Nanobody variants against a Brevibacillus FeS cluster biogenesis protein

The target is an FeS cluster biogenesis domain-containing protein from Brevibacillus, or possibly one domain of it. Its site combines strands, adjoining loops and a helical patch. All structures here are computed, and the effects on binding are predicted from those modelled interfaces rather than measured.

Target sequence: MGKEAGNENMELSVKDAAHSELSKLSFPKDTALRIDVVMSGDCGCAFSVQLAVDELRKNDTLVYQNKIPFCIDLLTKRNLGEVLTIDYNPDQGFTLSSPEELFSDRLRIRTS

Starting nanobody sequence: ELQLVESGGGLVQAGGSLTVSCAASGFTVSRYMMGWSRQAPGKERELVAGIDFNGTIAYADTVKGRFTISRDNAKNTLYLQMNSLKPEDTAMYYCARLSPSVSSGGGRFKYWGQGTQVTVSG

Backbone model:
Amino acid sequence: MGKEAGNENMELSVKDAAHSELSKLSFPKDTALRIDVVMSGDCGCAFSVQLAVDELRKNDTLVYQNKIPFCIDLLTKRNLGEVLTIDYNPDQGFTLSSPEELFSDRLRIRTS
Amino acid sequence: ELQLVESGGGLVQAGGSLTVSCAASGFTVSRYMMGWSRQAPGKERELVAGIDFNGTIAYADTVKGRFTISRDNAKNTLYLQMNSLKPEDTAMYYCARLSPSVSSGGGRFKYWGQGTQVTVSG
Repeated sequence: MGKEAGNENMELSVKDAAHSELSKLSFPKDTALRIDVVMSGDCGCAFSVQLAVDELRKNDTLVYQNKIPFCIDLLTKRNLGEVLTIDYNPDQGFTLSSPEELFSDRLRIRTS
Repeated sequence: ELQLVESGGGLVQAGGSLTVSCAASGFTVSRYMMGWSRQAPGKERELVAGIDFNGTIAYADTVKGRFTISRDNAKNTLYLQMNSLKPEDTAMYYCARLSPSVSSGGGRFKYWGQGTQVTVSG
């Protein structure tokens, strides 16, 4: 009963420190914290992860963790994996990882 | 099982053109972040062109306007068209599946092929 194609393969773990920081954010109607990959860097071709408050899109996977809405599109999920962990280090910022990879340990939340 | 095979390298005179290709098997290139990197002797490996699963393309400043990345989804193949070649473009060129991981060796490469040599003389 809570199984949708693609959605049911997403496992998102949000550690207590991260939840405490994310609880300070406001999520307007039809928005969520987007887990995303963006192309960045002056040398081109640099890919980085991003956490941003963003409007929901038609084919997003939407996941709630302790009342905080997260979203991720299918291709981003395919590239990052279906098991993700968000943590927070007060000296550096948020972390995003999978069991195999650390994607970043100094993420900030983009609100615009 | 996953395989990237580069081909099309060779010797070309400065000012010339060359296209290298990368046949992929075991995965669908259009669903992943893909790119071309190069490594010259004594230099660090550098990404020169990338294409993401949304079709967004970016180039390193050193090749912008001269190089074009593309893909043929029906052939599961990635291309790099190189024009106005310079001796400084001499390098081993690698097709790569990319990752946004900070823990990946050599930057953000997840898988790459054995490379194809491009040598620009003159």

Residues are numbered sequentially along each chain, not by an antibody scheme. The target's strands present hydrophobic V37, M39, F47 and V49, along with the stretch from E101 to S104, while the helical patch includes L75, T76, R78, N79 and L80. Each trial is compared with the template, the best design so far, which is initially the starting nanobody.

In trial 1, D52T in CDR2 is predicted to be neutral. Aspartate and threonine both rest against target F47, which suggests that this contact does not need a negative charge. The template keeps D52.

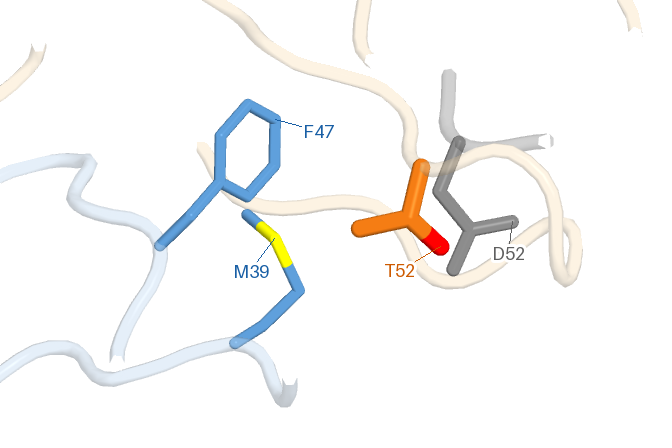
D52T beside target M39 and F47, with the old side chain gray, the new one orange and the target's residues blue. The close-ups each come from a single predicted structure, whose polar contacts are dashed; the text counts only contacts that most of the models share.

Trial 2, M33Y in CDR1, scores far below the template. Binder M33 lies against target V37, F47 and N79 and makes a backbone hydrogen bond to N79. The tyrosine variant cannot be placed reliably, perhaps because a rigid ring with a polar tip is too bulky for this largely hydrophobic spot.

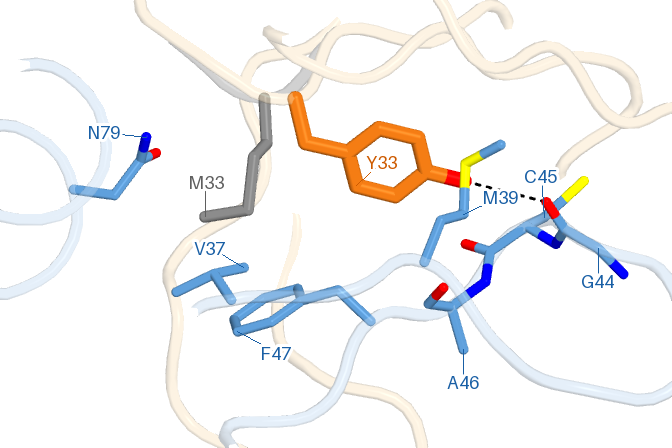
M33Y among target residues including V37, F47 and N79.

Trial 3 makes F53L in CDR2, which is predicted to weaken binding. The phenylalanine covers target L75, T76 and N79, whereas leucine reaches only L75 and N79. A new contact between binder D52 and target M39 apparently does not make up for the reduced coverage of the helix.

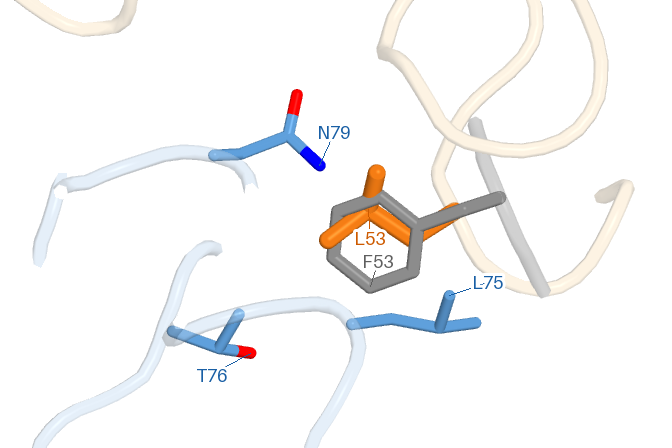
F53L with target L75, T76 and N79.

In trial 4, S101H in CDR3 scores about level with the template and is not kept. The serine touches target E101 and hydrogen-bonds to the backbone of L102, while histidine only grazes F47, E101, L102 and F103. The contacts do not explain why losing the bond is tolerated.

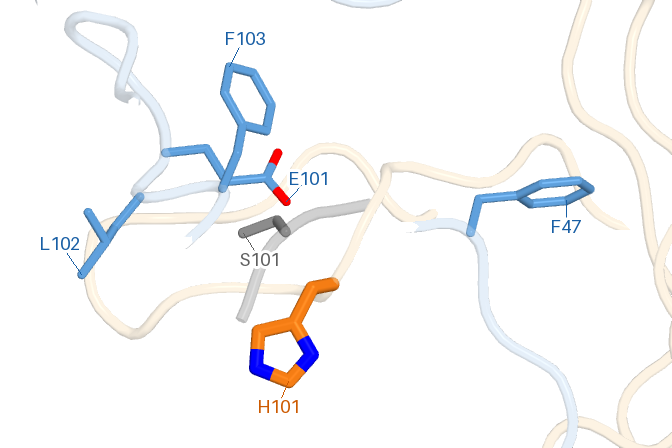
S101H near target F47, E101, L102 and F103.

For trial 5, D52P+Y59F+S103Q, the predicted effect is negative. In CDR2, proline keeps the contact with target F47, and F59 brushes target G44 and C45 where tyrosine brushed G44. CDR3 position 103 stays marginally in touch with target L102. Such similar contacts leave the result unexplained, although proline might strain the CDR2 backbone.

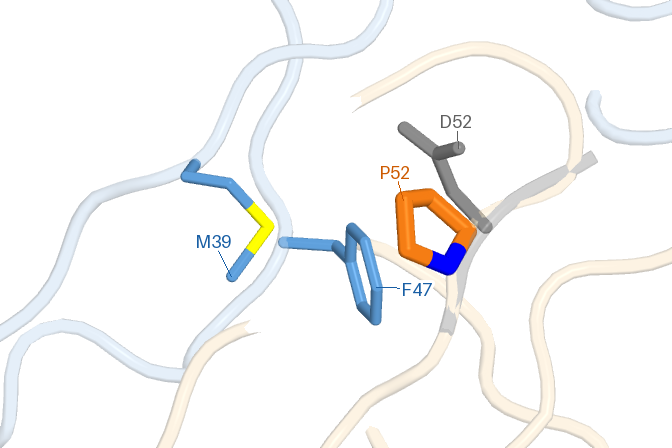
D52P next to target M39 and F47.

Trial 6, F53T, is predicted to diminish binding sharply, and the variant has no dependable binding geometry. Threonine is probably too small and polar to replace the ring against target L75, T76 and N79. This fits the milder penalty for leucine, which retains more hydrophobic surface.

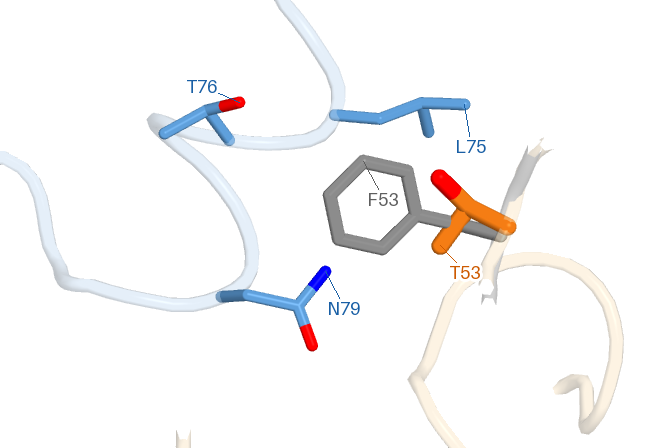
F53T laid onto the template's pose, with target L75, T76 and N79.

In trial 7, K110Y in CDR3 is predicted to be strongly deleterious. The lysine forms a salt bridge with target E101 that neutral tyrosine cannot make, and the variant's placement is uncertain. Leaving this glutamate without a positive partner is a plausible cause.

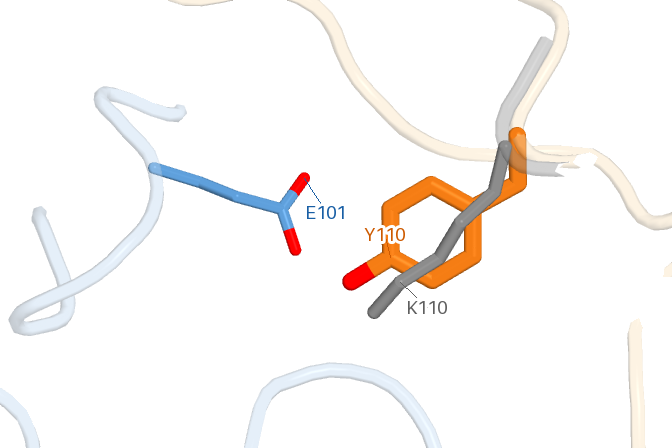
K110Y superimposed on the template's pose, beside target E101.

Trial 8 combines F53L+V102M+R108I and scores far below the template, with no reliable model of the complex. In the template's CDR3, V102 pairs backbone to backbone with target L102 and touches L102 and F103, while R108 has no stable contact. F53L is already unfavorable alone. The other changes may add to the penalty, but their shares cannot be separated.

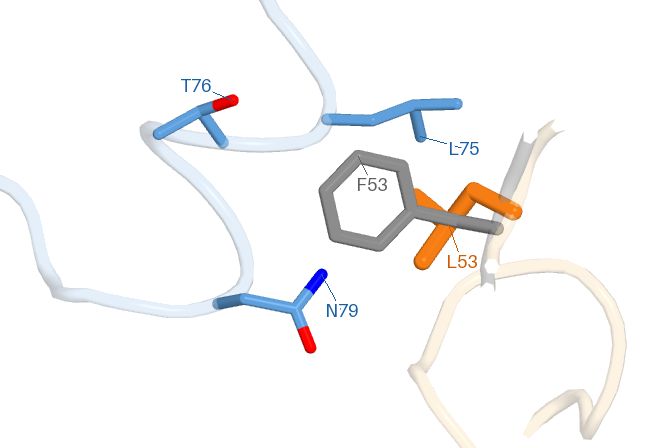
F53L overlaid on the template's pose, with target L75, T76 and N79.

Trial 9, R31Y+F53Q+P100W, is predicted to weaken binding greatly. It replaces the CDR1 arginine beside target L75 and R78, the ring on the helix, and a CDR3 proline nestled among target F47, S48, V49, L80 and F103. The new contacts are uncertain. Tryptophan may overfill the proline's niche, though the loss of F53 could also account for the result.

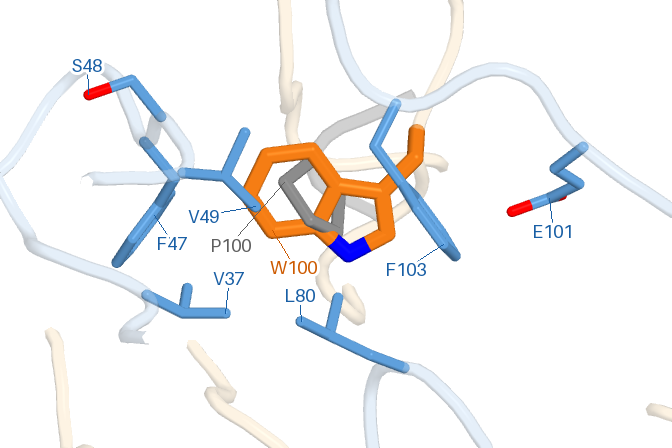
P100W among target residues including F47, V49, L80 and F103.

The predicted effect of F53L+L98G+K110R in trial 10 is strongly negative, and no trustworthy arrangement emerges. Besides shrinking F53, the changes remove the CDR3 leucine side chain that meets target F47, and glycine may loosen the loop. Arginine preserves the charge at 110, but its own effect is not isolated.

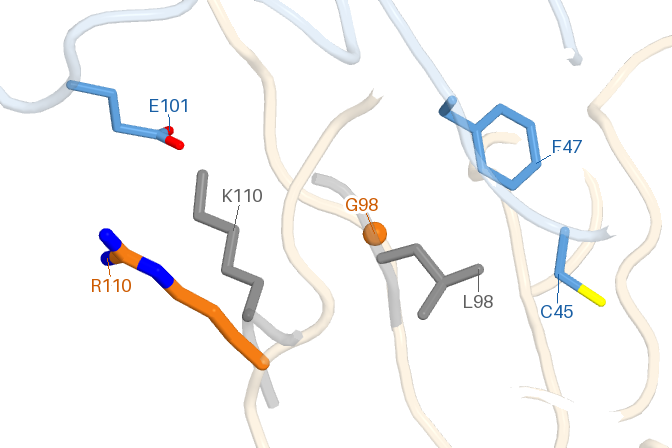
K110R and L98G laid onto the template's pose, with target C45, F47 and E101.

In trial 11, S101R+S104K+R108I, all in CDR3, is predicted to diminish binding. Of the original residues, only S101 steadily engages the target, at E101 and L102. The variant cannot be positioned with confidence, so the cause is unclear, but adding positive residues to this loop does not appear to help automatically.

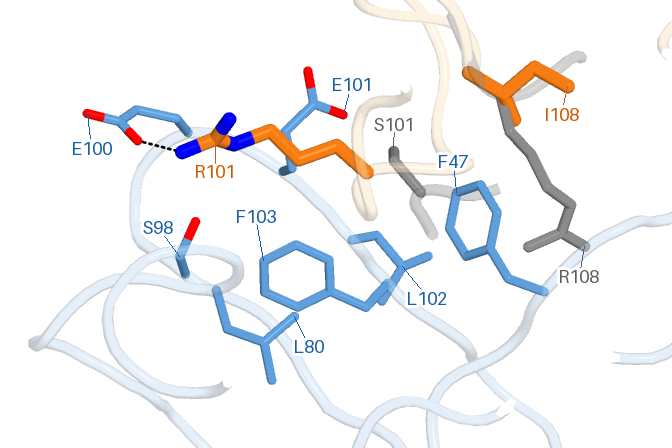
S101R and R108I near target residues including E100, E101, L102 and F103.

Trial 12, D52E, scores below the template. The charge is unchanged, yet the aspartate's contact with target F47 gives way to an uncertain placement. Since threonine is tolerated here, the longer side chain may simply fit poorly.

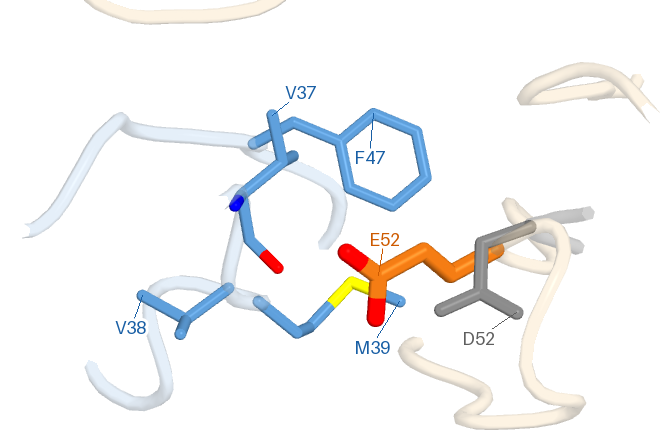
D52E with target V37, V38, M39 and F47.

Trial 13 introduces Y32G+L98Q+S101T, which is predicted to be highly deleterious. It removes the CDR1 ring lying against target R78, puts a polar amide in place of the leucine at target F47, and branches the serine that bonds to target L102. Lost packing is a reasonable inference, but the new geometry is unresolved and no single change can be blamed.

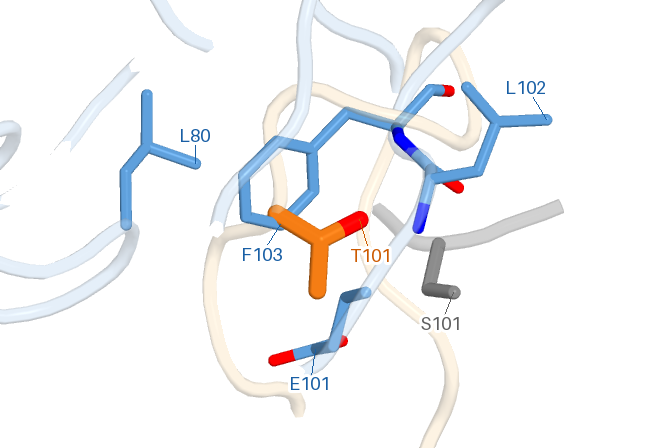
S101T superimposed on the template's pose, with target L80, E101, L102 and F103.

In trial 14, M33L is predicted to strengthen binding. Leucine keeps the contacts with target V37 and F47 and the backbone hydrogen bond to N79, although it no longer packs against N79 in this model. No added contact explains the gain. A compact aliphatic side chain may suit this space better than flexible methionine or bulky tyrosine. M33L enters the template.

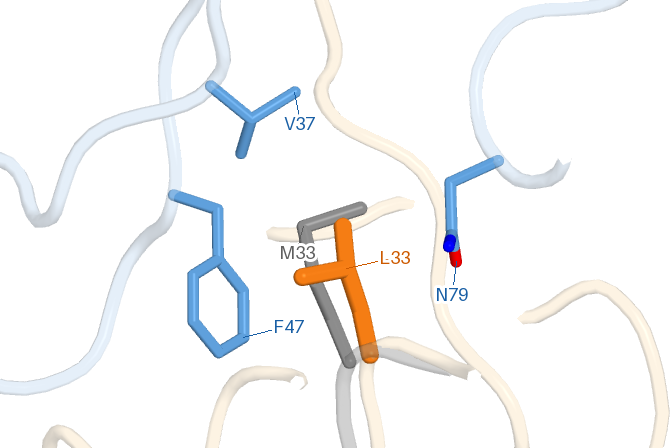
M33L beside target V37, F47 and N79.

Trial 15 adds G107N in CDR3, and the predicted effect is positive. Glycine makes no lasting contact, whereas asparagine settles against target A46 and F47 and hydrogen-bonds to the F47 backbone. Target E101 also changes partners, losing its hydrogen bond with binder S99 and its salt bridge with K110 as binder R108 moves against it and forms a salt bridge. The new backbone anchor, the rearrangement or both may be responsible. G107N is carried forward.

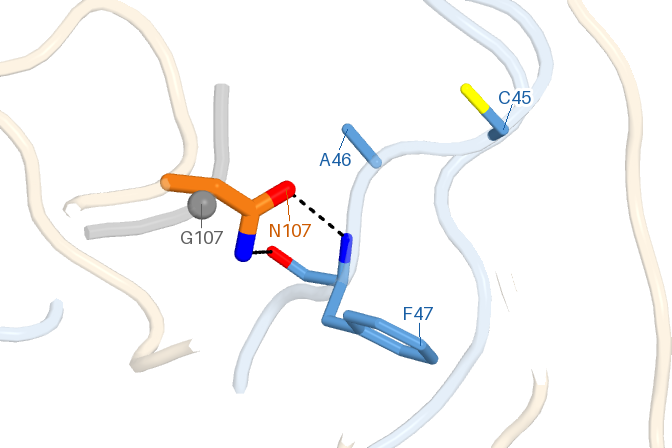
G107N with target C45, A46 and F47.

Trial 16, R31D+T56R+V102A, is predicted to boost binding. At position 31, aspartate turns a like-charge encounter with target R78 into a salt bridge, keeping the L75 contact and the backbone bond to N79. In CDR2, R56 retains threonine's contact with target M39 and adds a hydrogen bond to the V37 backbone. Binder A102 touches target L102 and S104, as valine does in the current template, and extends the backbone pairing from L102 to include F103. Each change is chemically plausible, but none is tested alone, and all are kept.

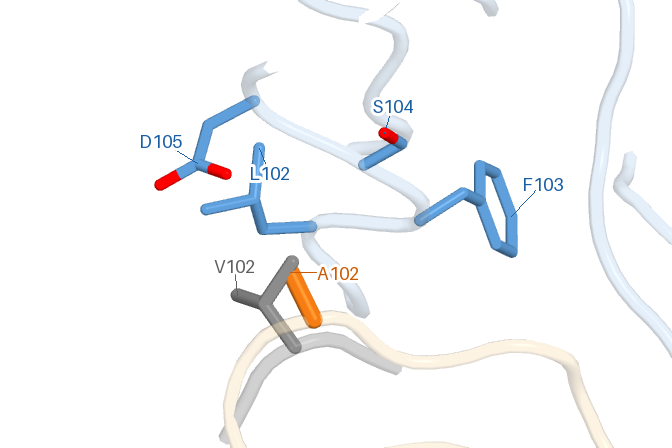
V102A alongside target L102, F103, S104 and D105.

The best design overall carries R31D+M33L+T56R+V102A+G107N. It scores far above the starting nanobody, and its interface is modelled with confidence.

Final sequence: ELQLVESGGGLVQAGGSLTVSCAASGFTVSDYLMGWSRQAPGKERELVAGIDFNGRIAYADTVKGRFTISRDNAKNTLYLQMNSLKPEDTAMYYCARLSPSASSGGNRFKYWGQGTQVTVSG

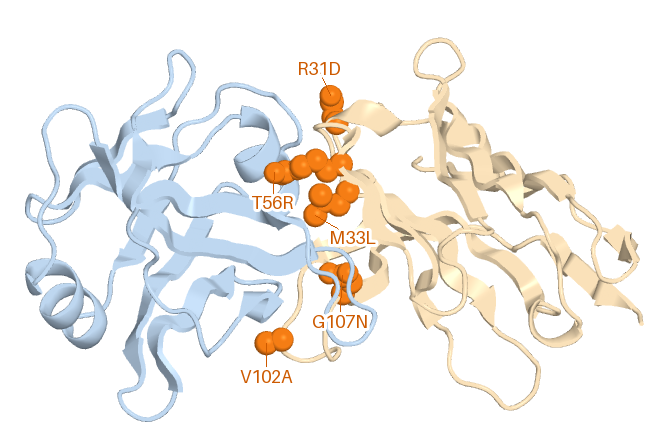
The whole final complex, with the target pale blue, the binder pale orange and the side chains that differ from the start as orange spheres.

For this target, the predictions favor closely fitted hydrophobic contacts: leucine at binder position 33 against target V37 and F47, and phenylalanine at 53 across the helix. The best design also keeps Y32 at target R78, L98 at F47, and P100 among V49, L80 and F103, although these binder positions are only varied in combinations.

Around that core, the predictions favor complementary charges and hydrogen bonds to the target's backbone. Asparagine at 107 reaches the backbone of target A46 and F47, and a positive residue, R108 in the final design, pairs with target E101. Binder D31 facing target R78, R56 reaching V37, and a small A102 along the L102 strand are supported as a group. The predictions argue against a bulky ring at 33, smaller side chains at 53, lengthening D52 to glutamate, and removing the positive partner of target E101 without a replacement.